Side-chain substitutions in a nanobody against a Saccharopolyspora DUF2188 protein

The nanobody covered a surface of beta strands and adjoining loops on its target, a DUF2188 domain-containing protein from Saccharopolyspora. Valines and histidines lay along these strands among charged residues, and a nearby loop offered a run of small side chains.

Target sequence: MAERHVVRDHAEGTWKVVDASTGKTESRTRTQAGAIAEAADKARRTGGGDVVIHGFDGEVNEKRTVAPAT

Starting nanobody: QVQLVESGGGVVQPGRSLRLSCAASGFTGYSLSIGWYRQAPGKQRELVASIESFSGRTNYADSVKGRFTISRDNSKNTMYLQMNSLKPEDTAVYYCAKIVIRGGDVETYWGQGTQVTVSS

Computed backbone of the complex, before any changes:
């Protein structure tokens, strides 16, 4: 149901999980892989959804559709 | 140089319809979402409807579901809010908003607002 974006924060040197509908940061991690894992875990726990992954340049590199937890 | 320009507000009787427009120009970065918010006197600004830019998924406040429809025309960089069956409680200033991602920063831009008054 929800859509989340994993984006690089160049000023902080971190990666963030951002909710698409509100623009709010849901979590921040040191690595892109960490942010992807957090976004996917959140999606599983909240009914599934898409995780849109951005590269260092801000362009969309990948989308993952995450099924809800059973 | 970034602009959001609202139009279509006015004074109408209960049960009537209005269509709001929001034209966007000058934006850079990744468009995350676009939407409409409203603020009535003495109340906090609230989300009315939004479109997530990547998926096209729409979201509505419970109070407007079934009456309002948000849409967009990407070729014109314009979004719309069709407001049917208007009620006095819909009276508010309606703001167009756009959320963008630029260099990891999440920025929300607002229009100047357009007044909608529903009164008999």
């Amino acid at each position: 149901m929800a859509e989340r974006h994993v984006v690089r924060d160049h000023a902080e040197g971190t990666w963030k999980v951002v909710d698409a509908s509100t623009g709010k940061t849901e979590s921040r991690t040191r690595t892109q892989a960490g942010a992807i894992a957090e976004a996917a875990d959140k999606a599983r726990r909240t009914g599934g959804g898409d995780v849109v992954i951005h590269g260092f340049d801000g362009e969309v590199n990948e989308k993952r559709t995450v099924a809800p937890a059973t | 140089q970034v602009q959001l320009v609202e139009s279509g507000g006015g004074v109408v009787q209960p049960g009537r319809s209005l269509r709001l427009s929001c034209a966007a120009s000058g934006f850079t970065g990744y468009s995350l979402s676009i939407g409409w918010y409203r603020q009535a006197p003495g109340k906090q600004r609230e989300l009315v409807a939004s479109i997530e830019s990547f998926s096209g998924r729409t979201n509505y406040a419970d109070s407007v579901k079934g009456r309002f429809t948000i849409s967009r025309d990407n070729s014109k960089n314009t979004m719309y809010l069709q407001m049917n069956s208007l009620k006095p409680e819909d009276t508010a200033v309606y703001y167009c908003a756009k959320i963008v991602i630029r260099g990891g920063d999440v920025e929300t831009y607002w229009g100047q607002g357009t007044q909608v008054t529903v009164s008999s």

Nothing here was measured experimentally: structures and binding effects alike were computed. Each variant made one substitution in the parent, meaning the best design up to that point.

The first variant was L32K in CDR1, where the leucine rested against target H5 and A20. Computed binding went down sharply, and the leucine was kept. The variant could not be placed reliably on the target, so there were no new contacts to inspect. A likely explanation is that burying a charged lysine at this largely nonpolar contact was too costly.

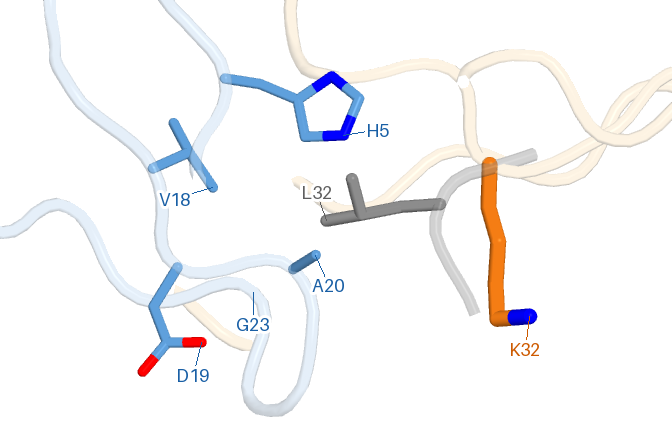
L32K near target H5, V18 and A20, with the old side chain in gray, the new one in orange and target residues in blue. In every panel, a dashed line is a polar contact in that particular model; some don't hold up in repeat predictions, and the text doesn't count them.

Y30F removed the hydroxyl from a CDR1 tyrosine that lay against target H5, H54 and V60. The predicted effect was positive, and this variant became the parent. Phenylalanine kept the same partners, while binder F54 gained contact with target V60. The ring apparently did the useful work, and losing the hydroxyl may have let the two aromatic residues settle more snugly.

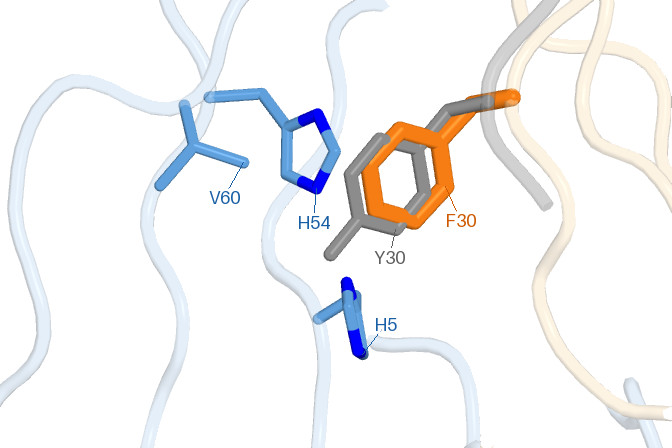
Y30F with target H5, H54 and V60.

In CDR3, G104W put a large ring on a glycine whose backbone hydrogen-bonded to target K16. This was expected to reduce affinity and was not adopted. Tryptophan reached target R8, H10, F56, D57 and G58, and binder D105 no longer sat near the like-charged target D9, but the K16 bond disappeared. The added packing probably did not repay the disturbance to the loop.

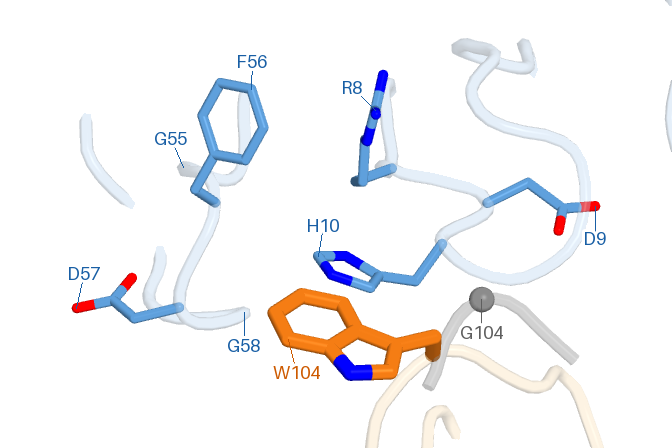
G104W with target R8, H10, F56, D57 and G58.

F54G stripped the side chain from a CDR2 residue that touched target E3, H5, V52 and V60. It was predicted to diminish binding greatly, so the parent stood. Glycine made no lasting contact, and the hydrogen bonds from binder S55 to target E3 and from binder G104 to target K16 were lost. Binder S33 and E52 picked up contacts with target S21, but these seemingly could not replace a ring that anchored the interface.

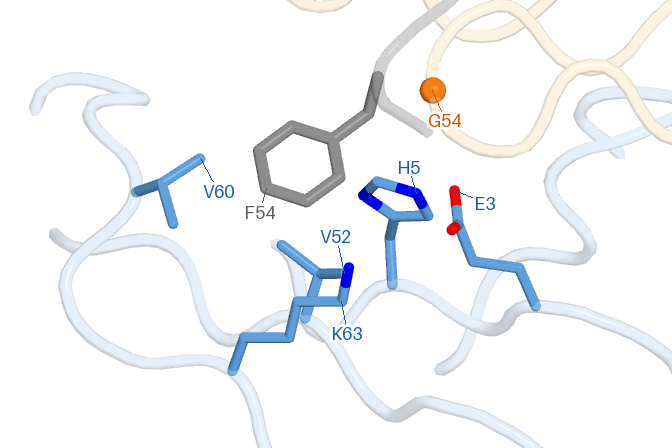
F54G with target E3, H5, V52, V60 and K63.

D105E lengthened an acidic CDR3 residue that sat close to target D9. Computed binding hardly moved, and the aspartate stayed. Glutamate remained near the same target carboxylate, so any repulsion presumably persisted.

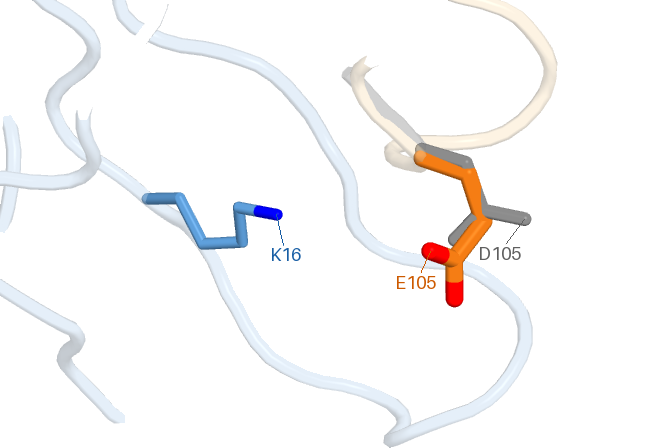
D105E with target K16.

L32Y placed an aromatic ring where the binder's leucine met target H5 and A20. The predicted effect was strongly negative, and the substitution was dropped. As with lysine, no trustworthy bound arrangement emerged. Since tyrosine is uncharged, charge alone could not explain both results, and the site probably restricted size and shape as well.

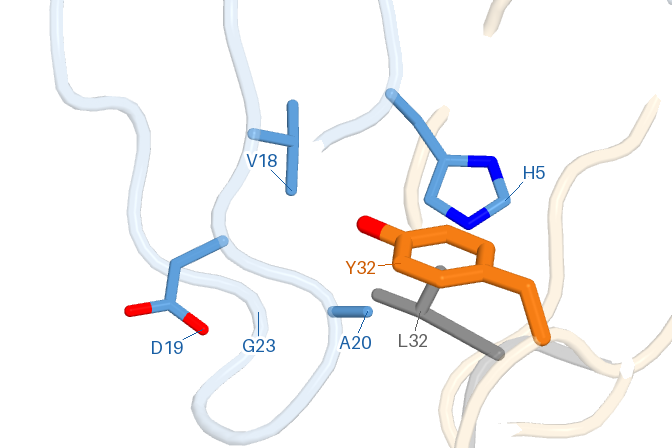
L32Y with target H5, V18 and A20.

Next door in CDR1, S33Y replaced a serine that hydrogen-bonded to the backbone of target A20. Computed binding went down steeply, leaving the parent unchanged. Tyrosine leaned on target S21 without making that bond, and binder I99 lost contact with target T22. The ring was probably too bulky to sit so close to the target loop.

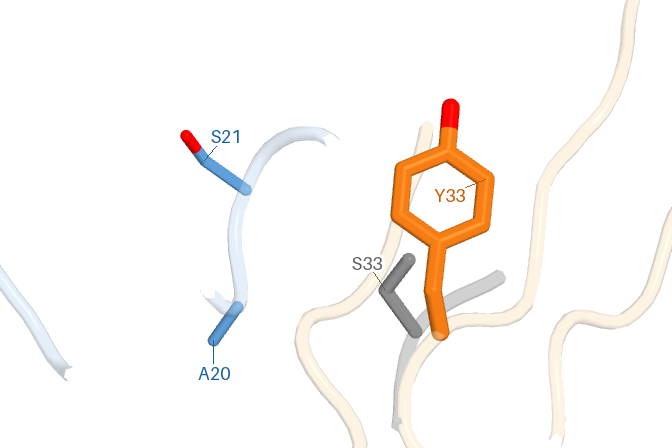
S33Y with target A20 and S21.

R57K exchanged one basic residue for another in CDR2. In the parent, the arginine hydrogen-bonded to the backbone of target M1 and formed a salt bridge with target D50. The predicted effect was neutral, and arginine was retained. Lysine kept the M1 bond but lost the salt bridge, which suggested that this ion pair contributed little.

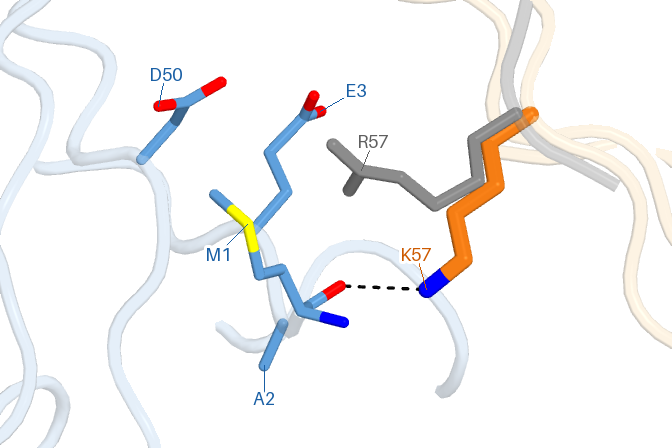
R57K with target M1, A2, E3 and D50.

E52L, also in CDR2, replaced a glutamate that touched target A20 and lay near the negatively charged target E3. This substitution was expected to enhance affinity, and it joined Y30F in the parent. Leucine made contact with target E3, A20 and S21. It likely helped by removing charge repulsion while supplying a nonpolar surface, which can fit against both an alanine and the carbon stem of a glutamate.

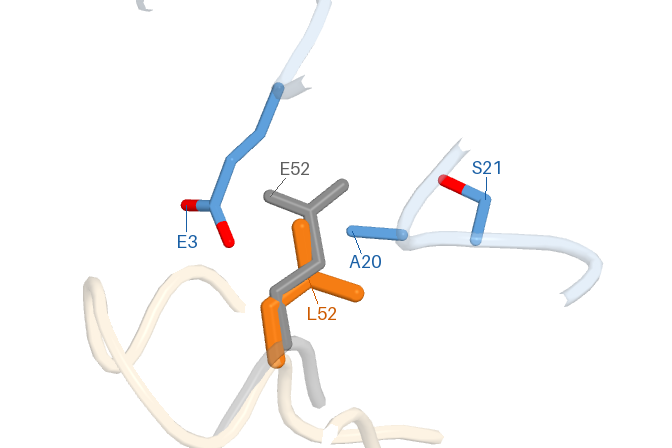
E52L with target E3, A20 and S21.

G104S added a small polar side chain to the CDR3 glycine, whose backbone in this parent bonded both to target K16 and to the backbone of target R8. Computed binding stayed about level, so glycine remained. Serine kept the K16 bond and traded the R8 bond for hydrogen bonds to the backbone of target H10 and A11. Elsewhere, binder S33 gained a bond to target A20, binder I101 lost contact with target V7, and binder D105 was no longer close to target D9. The gains and losses may simply have cancelled.

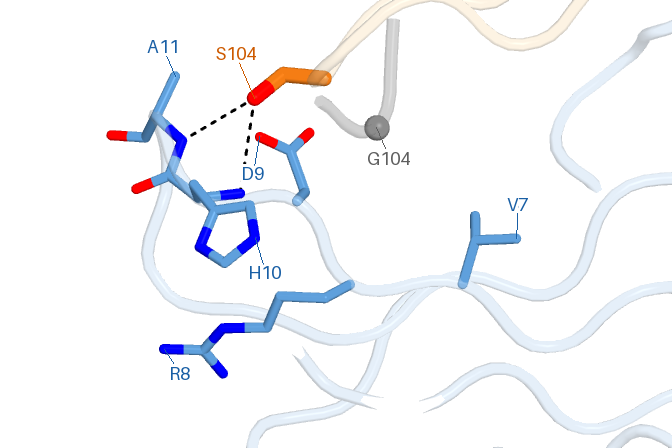
G104S with target V7, R8, D9, H10 and A11.

S33N changed a serine that, in the Y30F/E52L parent, only grazed target A20 and S21. It was predicted to boost binding and was carried forward. Asparagine hydrogen-bonded to the backbone of both target residues. Its amide plausibly had the reach that serine lacked, without the bulk of tyrosine.

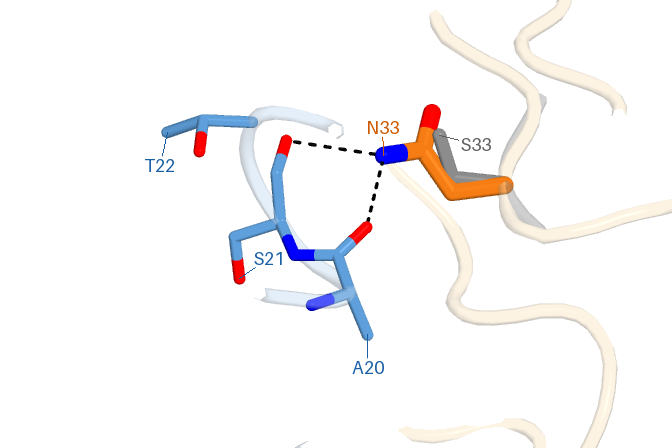
S33N with target A20, S21 and T22.

On the Y30F/S33N/E52L parent, L32D introduced a short acidic side chain in place of the leucine lying against target H5 and A20. A large reduction in affinity was expected, and leucine again stayed. The modelled complex was too uncertain to interpret. Together with lysine and tyrosine, aspartate pointed to a site suited to a medium-sized nonpolar residue.

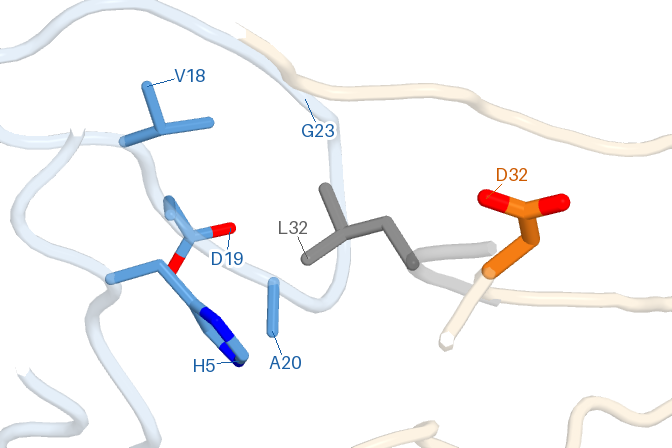
L32D, overlaid on the parent's pose, with target H5, V18 and A20.

S55N enlarged the CDR2 serine that hydrogen-bonded to target E3. The predicted effect was heavily negative, and serine was kept. Asparagine still bonded to E3, but over in CDR3, I99 lost contact with target G23, while G103 and G104 lost their backbone bonds to target H10 and R8, respectively. Fitting the longer side chain may have shifted the whole nanobody, preserving the local bond at the expense of distant ones.

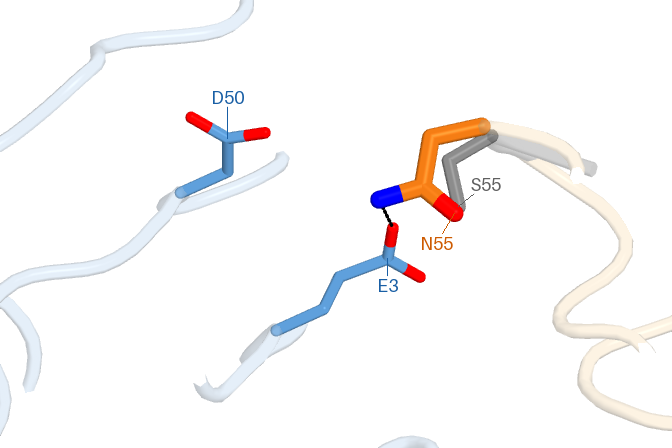
S55N with target E3 and D50.

G104Y brought another aromatic residue to the binder glycine that bonded to target R8 and K16. Computed binding went far down, and the variant was set aside. Tyrosine lay against target D9 and A11 and kept the K16 bond, but the backbone pairing with target R8 vanished, as did that between binder G103 and target H10. Binder D105 again left the vicinity of target D9. As with tryptophan, a large ring seemed to displace the loop, whereas serine had been small enough to find compensating bonds.

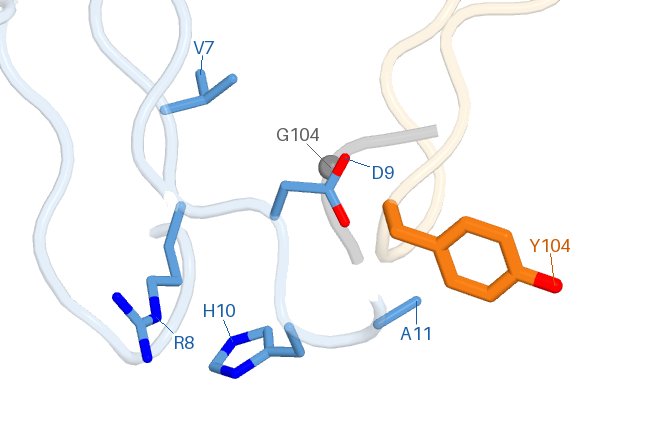
G104Y with target R8, D9, H10 and A11.

F54L put a smaller hydrophobic residue in place of the CDR2 ring, which now spanned target E3, H5, V52, V60 and K63. This was predicted to diminish binding, so phenylalanine remained. Leucine reached only target V52. Binder S55 lost its bond to target E3, and CDR3 lost its backbone pairing with target R8 and H10. Hydrophobicity alone appeared insufficient without the breadth of the ring.

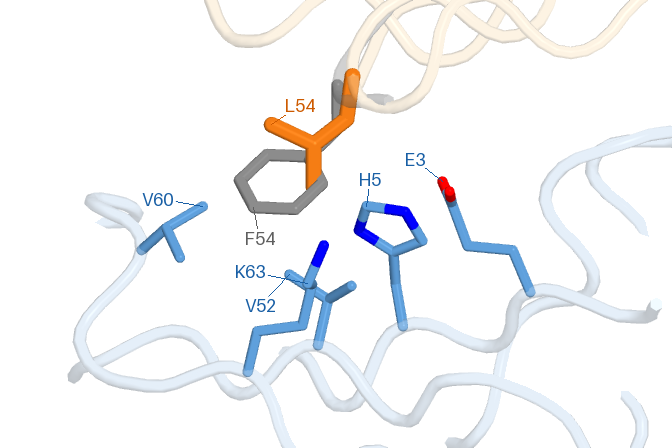
F54L with target E3, H5, V52, V60 and K63.

I99N placed a polar amide where a CDR3 isoleucine touched target G23. Predicted affinity was essentially unchanged, and the parent was retained. Asparagine had no persistent target contact and binder V106 lost its contact with target V18, but binder D105 gained a salt bridge to target K16. That new pair may have offset the lost packing.

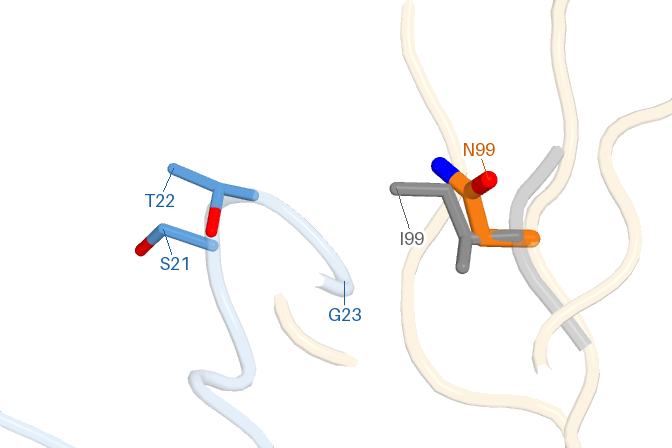
I99N with target S21, T22 and G23.

The best design overall was Y30F/S33N/E52L. Its computed binding was far better than that of the starting nanobody, and its interface was modelled with confidence.

Final nanobody: QVQLVESGGGVVQPGRSLRLSCAASGFTGFSLNIGWYRQAPGKQRELVASILSFSGRTNYADSVKGRFTISRDNSKNTMYLQMNSLKPEDTAVYYCAKIVIRGGDVETYWGQGTQVTVSS

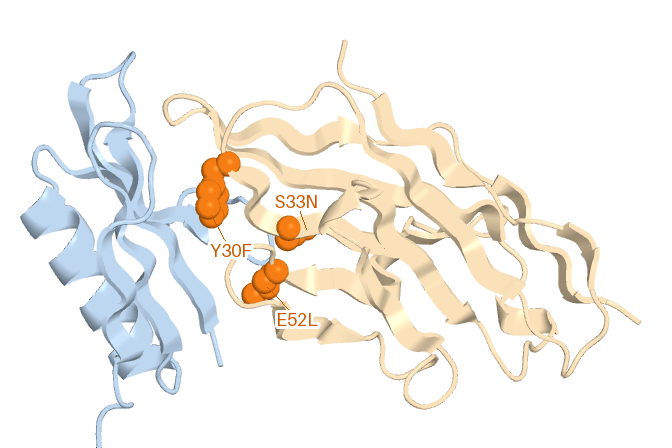
The whole final complex, with the target in pale blue, the nanobody in pale orange and the Y30F/S33N/E52L side chains as orange spheres.

Taken together, the predictions favored a binder that covered the target patch around H5, V52 and V60 with phenylalanines at binder positions 30 and 54, and that met target H5 and A20 with leucine at 32. Beside target E3, they preferred leucine to an acid at binder position 52, along with a small hydrogen-bonding serine at 55. The backbone of target A20 and S21 was best served by a compact amide at binder position 33. In CDR3, they favored a small residue at 104, where glycine, together with G103, paired with the target backbone at R8 and H10. Binder positions 57, 99 and 105 were more forgiving, although each was tested with only one substitution.

The changes to avoid, by the same predictions, were a charged or aromatic residue at binder position 32, a smaller side chain at 54, a longer one at 55, and bulky rings at 33 or 104.